Interviewer: The target is a DUF2635 domain-containing protein from Thalassospira, possibly just one domain of it: MTNKVNVVPGKDGLKVRTENGARHIRPKGESVSLTSYYRRRIAAGDLKQVKDLPEETHEPDTPVAEEEVTLGSLLKTLDYSDQAQATEDGKPSLTYLSDILNRRVTRKEVDAALKEMEA

The starting design is an 84-residue minibinder: SNYSYKEIITKAAEVLIENEEKYREKAKGYDSKKDFTSDMAKSIGKEKGWSEDDIDYLRELVKGQAKSKEEAVDKLLELYKKLQ

Where does it sit?

Designer: Against the target's helical Leu94, Thr95, Ser98 and Asp99, and neighbouring loops carrying Glu88 and Arg104. All structures and outcomes here are computed, with no experiments behind them. From now on, residues are the binder's unless I assign them to the target.

Interviewer: Take Y5F, I8L and E60H. Tyr5 rests on target Ser98 and Asp99, Ile8 grazes target Arg104, and Glu60 meets target Leu94 and Arg107. True or false: this candidate binds more weakly?

Designer: True, it is predicted to be far weaker, with no reliable pose. Losing Glu60's salt bridge to that Arg107 may matter, but no mutation is isolated.

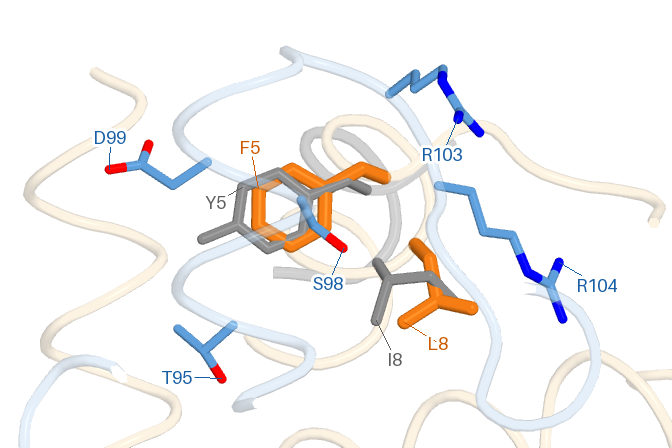
Y5F and I8L near target Ser98, Asp99 and Arg104, with old side chains gray, new ones orange and target residues blue. These views use one predicted model apiece and draw its polar contacts as dashes; some don't hold up in repeat predictions, and the text doesn't count them.

Interviewer: Next come Y5V, Y57E and G64S. Tyr57 lies against target Arg104 and hydrogen-bonds to target Ser98 and Val105, while Gly64 skims target Thr87 and Glu88. Does association weaken or strengthen?

Designer: It weakens greatly in the prediction, and placement becomes uncertain. Removing two aromatic rings probably strips away much of the packing.

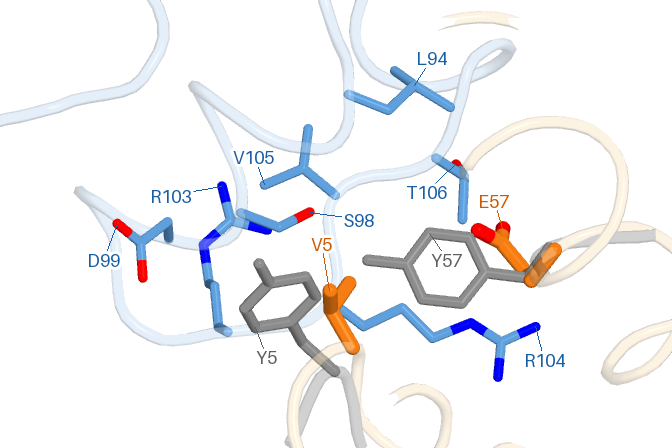
Y5V and Y57E overlaid on the earlier pose, near target Ser98 and Arg104.

Interviewer: D54E, L61F and L79F: good idea or bad? Asp54 forms a salt bridge with target Arg104, and both leucines touch target Thr95.

Designer: Bad; predicted binding drops steeply, leaving no dependable pose. The phenylalanines may be too bulky, and glutamate's extra length may misplace the charge.

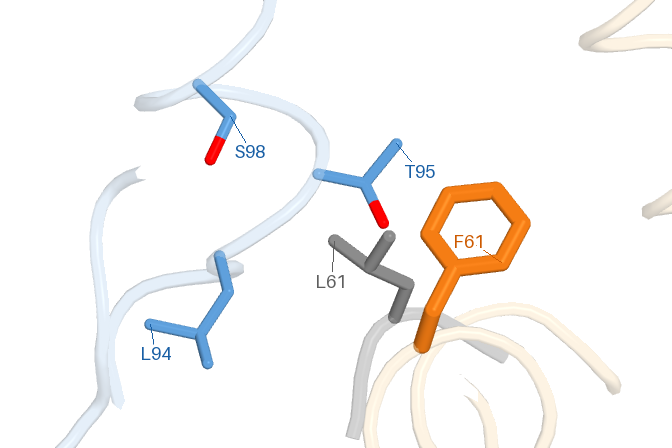
L61F overlaid on the earlier pose, near target Leu94 and Thr95.

Interviewer: Do I8V, E20P and A72V favour binding or disfavour it? Only Ile8 reaches the target, and only just.

Designer: They favour it in the model, so this becomes the current lead. Val8 still grazes target Arg104. Elsewhere, Lys33 and Lys63 gain salt bridges to target Glu88 and Asp89 respectively, while Lys67 loses its own to that Glu88. Tyr57 gains packing against target Leu94 but loses its bond to target Val105. The effect seems indirect, perhaps a shift in how the helices sit.

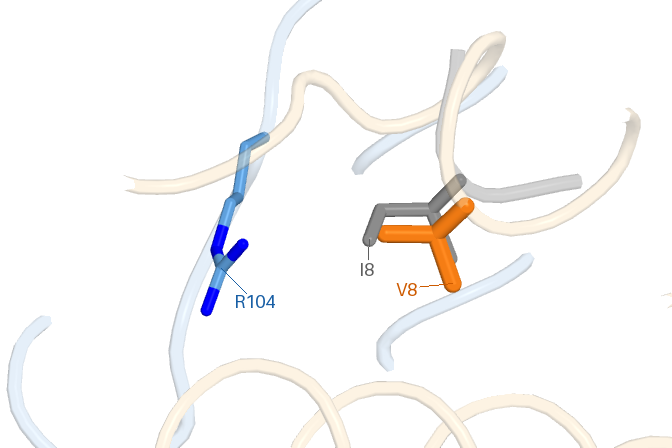
I8V beside target Arg104.

Interviewer: Comment on K48L, D53A and K63G. Lys48 has no steady contact, Asp53's backbone bonds to target Arg104, and Lys63 meets target Thr87 and Asp89.

Designer: They favour predicted binding and join the current lead. Ala53 keeps the backbone bond, Gly63 loses both contacts, and Gln65 gains a hydrogen bond to the backbone of target Ala84. The Lys63 salt bridge appears dispensable in this combination.

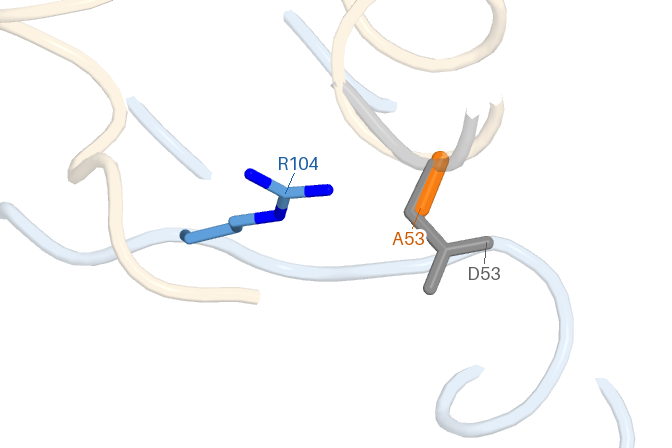
D53A beside target Arg104, with the old binder overlaid on the new pose.

Interviewer: What consequence do S1T, G64W and L79Y have? Ser1 has no steady partner, Gly64 skims the target loop around Ala86, and Leu79 touches target Thr95.

Designer: Computed binding becomes far weaker, without a trustworthy pose. Large rings at 64 and 79 plausibly prevent a close approach.

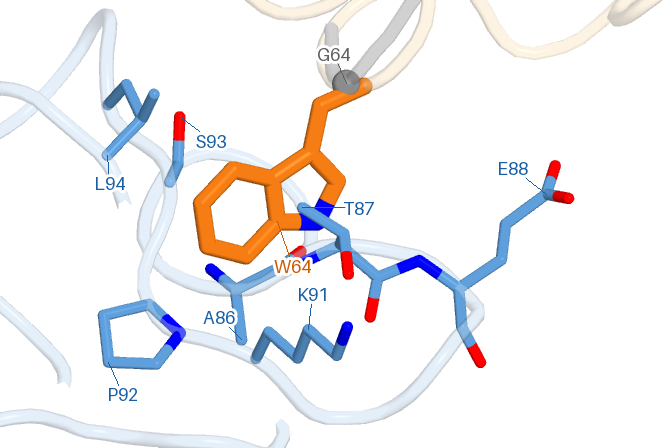
G64W overlaid on the earlier pose, near target Ala86, Thr87 and Glu88.

Interviewer: Consider Y5K, K33N and K67R. Tyr5 now also touches target Thr95, Lys33 pairs with target Glu88, and Lys67 brushes that loop. True or false: binding weakens?

Designer: True, and by a lot in the prediction, which cannot place the binder confidently. Losing the ring, the salt bridge or both could explain it.

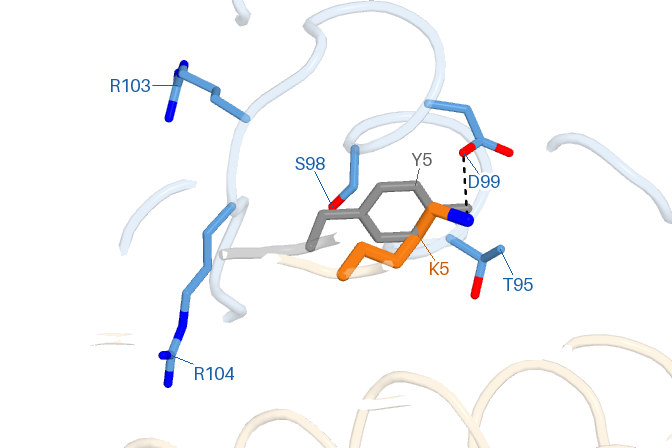
Y5K near target Thr95, Ser98 and Asp99.

Interviewer: S1W, K33H and D54W replace the free terminal serine and the partners of target Glu88 and Arg104. Is association weakened or strengthened?

Designer: Greatly weakened, by the model's account, with no clear pose. Tryptophan is uncharged and histidine mostly so, which likely costs both salt bridges.

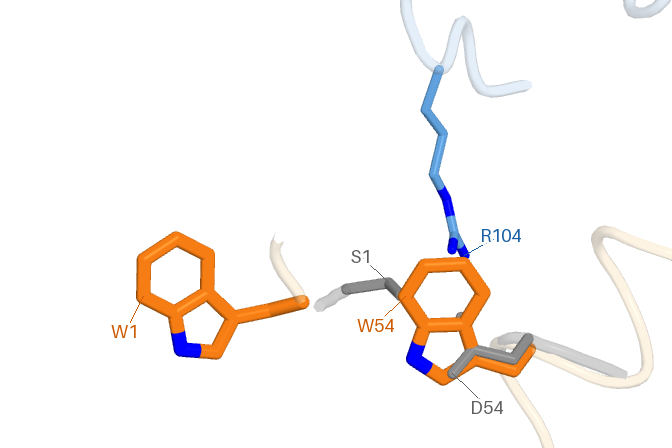
D54W and S1W overlaid on the earlier pose, with target Arg104.

Interviewer: Y3E, D54L and Y57F: good idea or bad? All three original residues contact target Arg104, Tyr3 through its backbone. In the current lead, Tyr57 again bonds to the backbone of target Val105.

Designer: Bad; expected affinity plunges and the pose is unreliable. Phenylalanine lacks the hydrogen-bonding hydroxyl and leucine lacks the charge, so either may contribute.

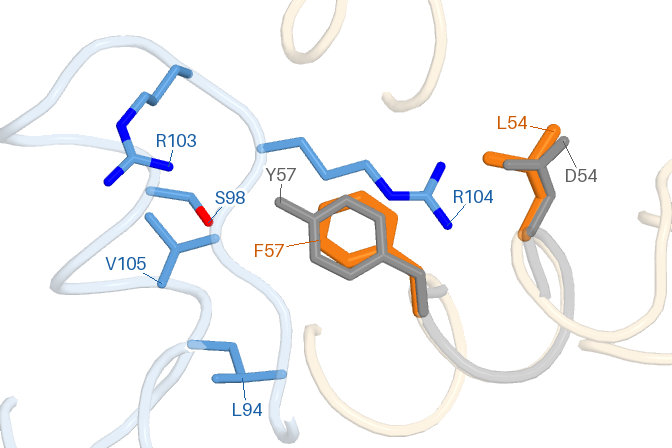
Y57F and D54L overlaid on the earlier pose, near target Ser98, Arg104 and Val105.

Interviewer: Y3H, Y5R and K33E alter the partners of target Arg104, the target helix and target Glu88. Do they favour or disfavour binding?

Designer: They strongly disfavour it in the prediction, and no convincing pose emerges. Glu33 may repel target Glu88, and arginine may substitute poorly for Tyr5's ring.

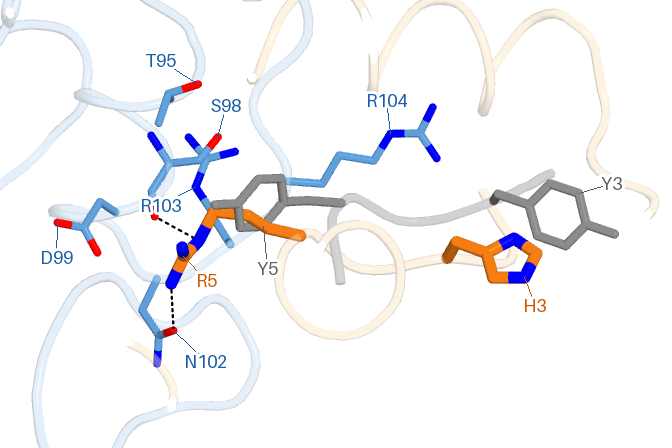
Y5R and Y3H near target Asp99, Asn102 and Arg104.

Interviewer: Comment on Y5R, Y57D and K67H, which replace both tyrosines touching target Ser98 and a peripheral lysine.

Designer: They heavily disfavour modelled binding, leaving placement unresolved. As with Y5V and Y57E, the likely cost is aromatic packing together with Tyr57's hydrogen bonds.

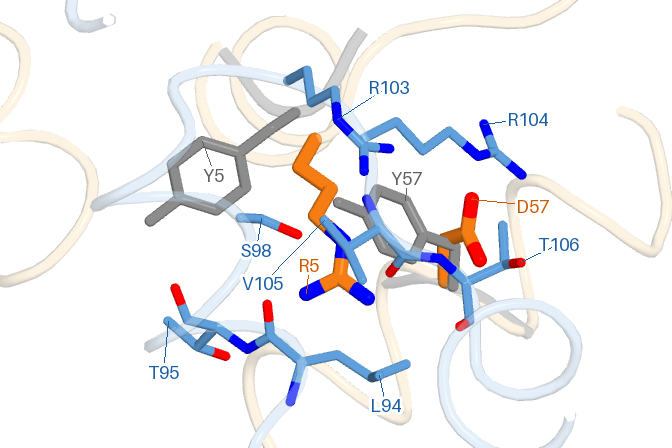
Y57D and Y5R overlaid on the earlier pose, near target Leu94, Ser98 and Arg104.

Interviewer: What follows from Q65A, L79T and Q84L? Gln65 hydrogen-bonds to target Ala84 and Ser93 and, like Leu79, presses against target Thr95. Gln84 grazes target Arg40.

Designer: Predicted binding becomes weaker. Ala65 and Thr79 hardly reach target Thr95, Gln65's bonds are gone, and Leu84 has no steady contact. The shorter side chains probably leave this patch underfilled.

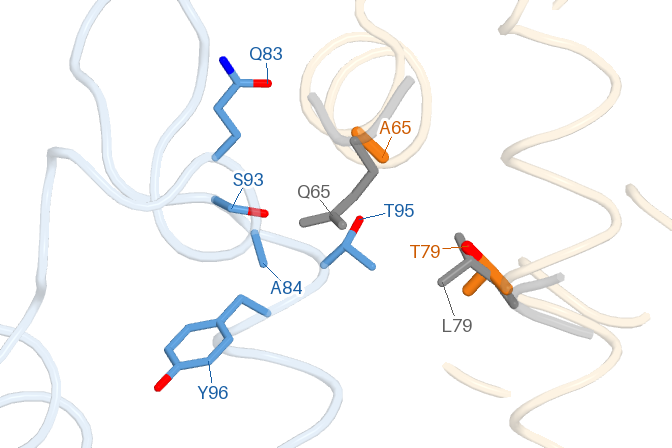
Q65A and L79T near target Ala84, Ser93 and Thr95.

Interviewer: Now S1A, V8L and L79I. Ser1 is free, Val8 brushes target Arg104, and Leu79 meets target Thr95. True or false: this is a weaker binder?

Designer: True, it is predicted to be weaker. Yet Leu8 and Ile79 keep those contacts and Ala1 stays free, so the contacts don't explain it.

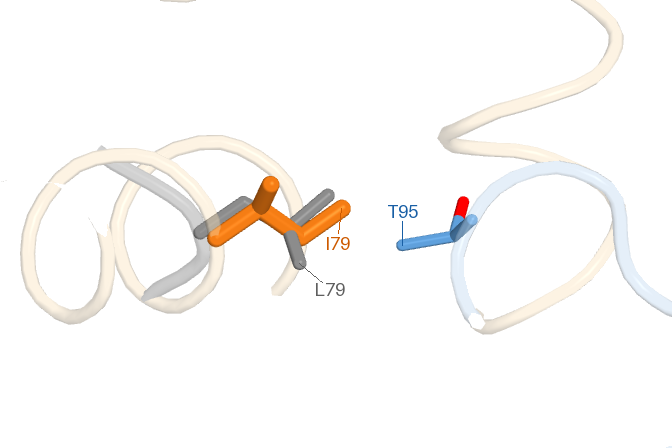
L79I beside target Thr95, with the old binder overlaid on the new pose.

Interviewer: A12G, D31K and D56E change residues with no steady target contact. Do they weaken or strengthen association?

Designer: They strengthen it in the model and enter the current lead. The new residues make no steady contact either. An effect on shape or overall charge is possible, but the interface offers no explanation.

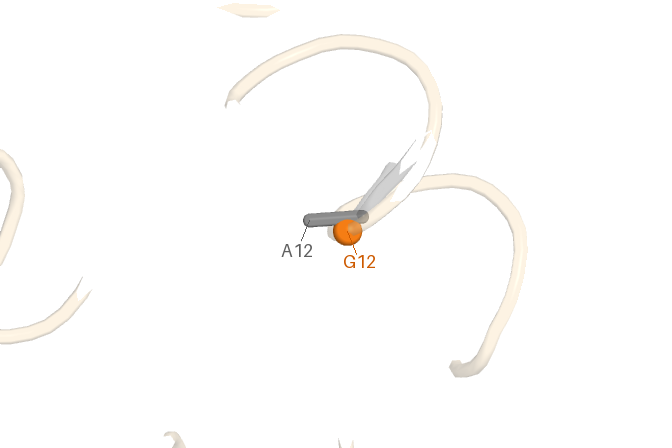
A12G, with no target residue close enough to draw.

Interviewer: V8I, S38M and A53E: good idea or bad? Val8 and Ala53's backbone meet target Arg104, while Ser38 has no steady partner.

Designer: Neither, really. Predicted binding holds about steady, so the current lead stays. Contacts are unchanged, and Glu53 keeps the backbone bond just as aspartate and alanine do, suggesting some freedom in that side chain.

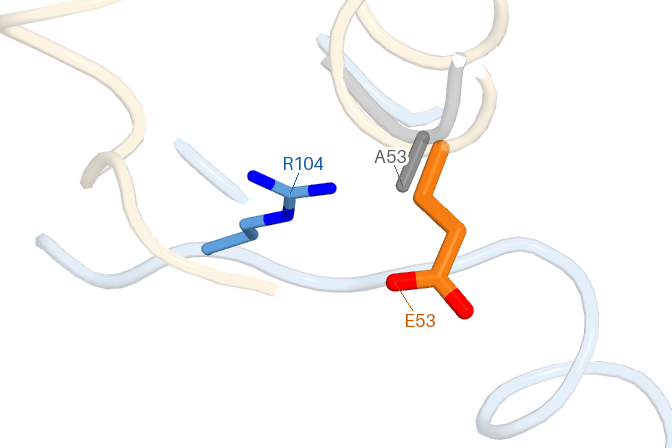
A53E beside target Arg104.

Interviewer: Do E60Y, Q65Y and L79R favour binding or disfavour it? Glu60 pairs with target Arg107, and the other two lie against target Thr95.

Designer: They disfavour it severely in the prediction, with no credible pose. Plausible causes are the lost salt bridge, crowding at 65 and a charge where leucine sat.

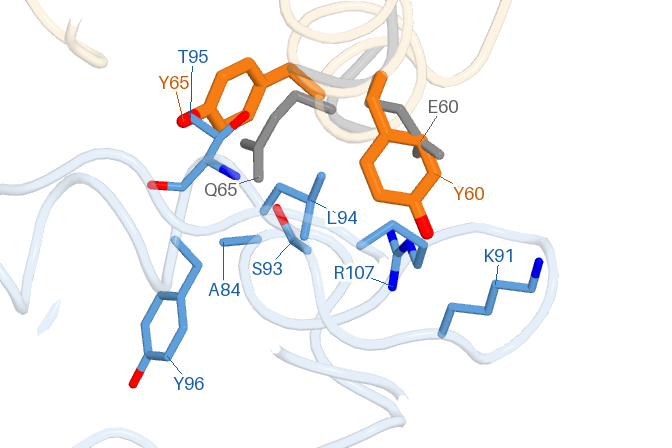
Q65Y and E60Y overlaid on the earlier pose, near target Ser93, Thr95 and Arg107.

Interviewer: Comment on K33F, A53I and D54M. Lys33 engages target Glu88, and the other two hold target Arg104.

Designer: They sharply disfavour computed binding, and the pose is uncertain. Hydrophobic side chains cannot replace the two salt bridges, which is the likeliest reason.

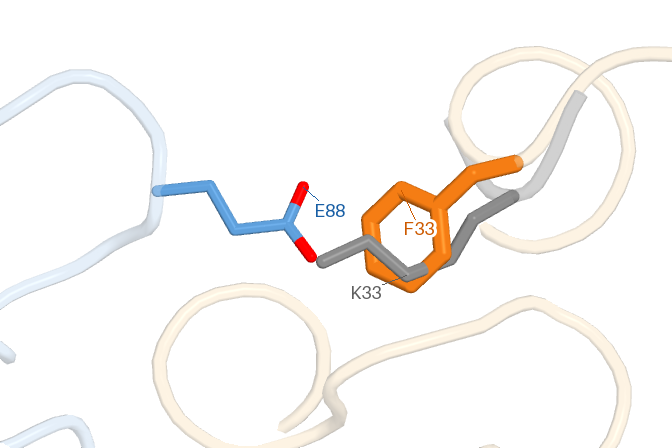
K33F overlaid on the earlier pose, beside target Glu88.

Interviewer: What consequence do Y57M, A66T and L79Y have? Tyr57 spans target Leu94 and Arg104, Ala66 grazes target Glu88, and Leu79 touches target Thr95.

Designer: Expected binding becomes much weaker, with no secure placement. Methionine offers neither ring nor hydroxyl, and Tyr79 may again be too large.

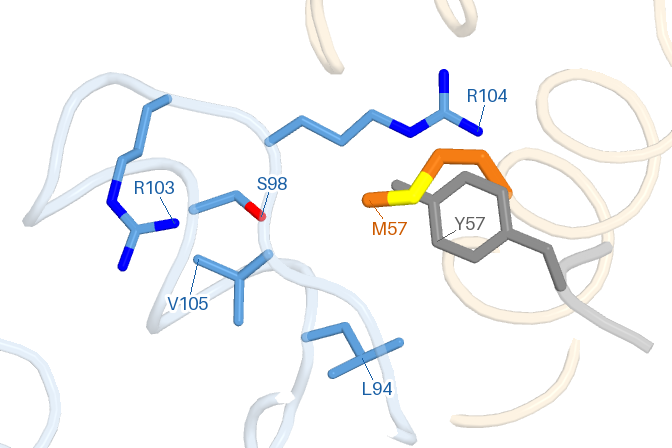
Y57M near target Leu94, Ser98 and Arg104.

Interviewer: Take Y3F, K33E and Y57L. Both tyrosines contact target Arg104, and Lys33 pairs with target Glu88. True or false: binding weakens?

Designer: True, it is predicted to be far weaker, without a reliable pose. Charge reversal at 33 and the loss of Tyr57's hydrogen bonds are both suspects.

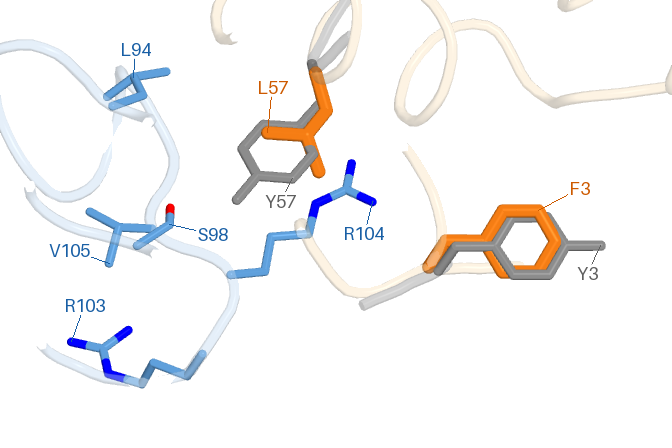
Y57L and Y3F overlaid on the earlier pose, near target Ser98, Arg104 and Val105.

Interviewer: Which candidate is best overall?

Designer: The one combining I8V, E20P and A72V, then K48L, D53A and K63G, then A12G, D31K and D56E. It is predicted to bind far better than the start, with a confident interface: SNYSYKEVITKGAEVLIENPEKYREKAKGYKSKKDFTSDMAKSIGKELGWSEADIEYLRELVGGQAKSKEEVVDKLLELYKKLQ

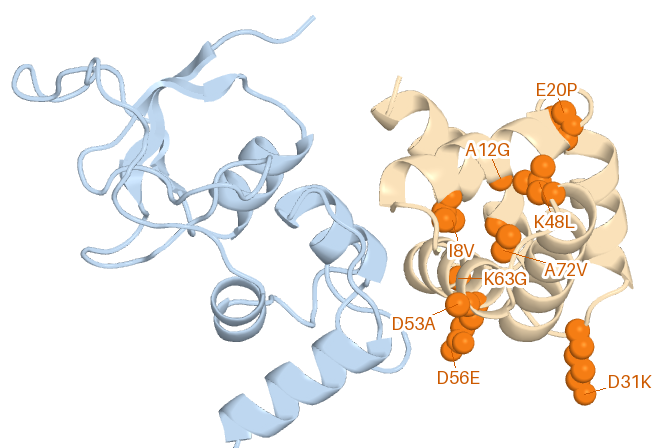
The final complex, with the target pale blue, the binder pale orange and side chains that differ from the start as orange spheres.

Interviewer: What does this target want from a binder?

Designer: The predictions favour a snug centre bordered by complementary charges. Tyr5 supplies a ring against the target helix, and Tyr57 supplies both packing and hydrogen bonds. Leu61 and Leu79 cover target Thr95, while Gln65 offers a polar side chain long enough to reach target Ser93 and Ala84. Around them, Lys33 pairs with target Glu88, Asp54 with target Arg104, and Glu60 with target Arg107. The backbones at 3 and 53 also hold that Arg104.

They disfavour candidates that replace Tyr5 or Tyr57, remove those charges, add bulk at 61 or 64, or exchange Gln65 or Leu79. Because the mutations come in groups, each preference is an inference. The predicted gains come from keeping the central side chains and varying positions at the edge of the interface or away from it.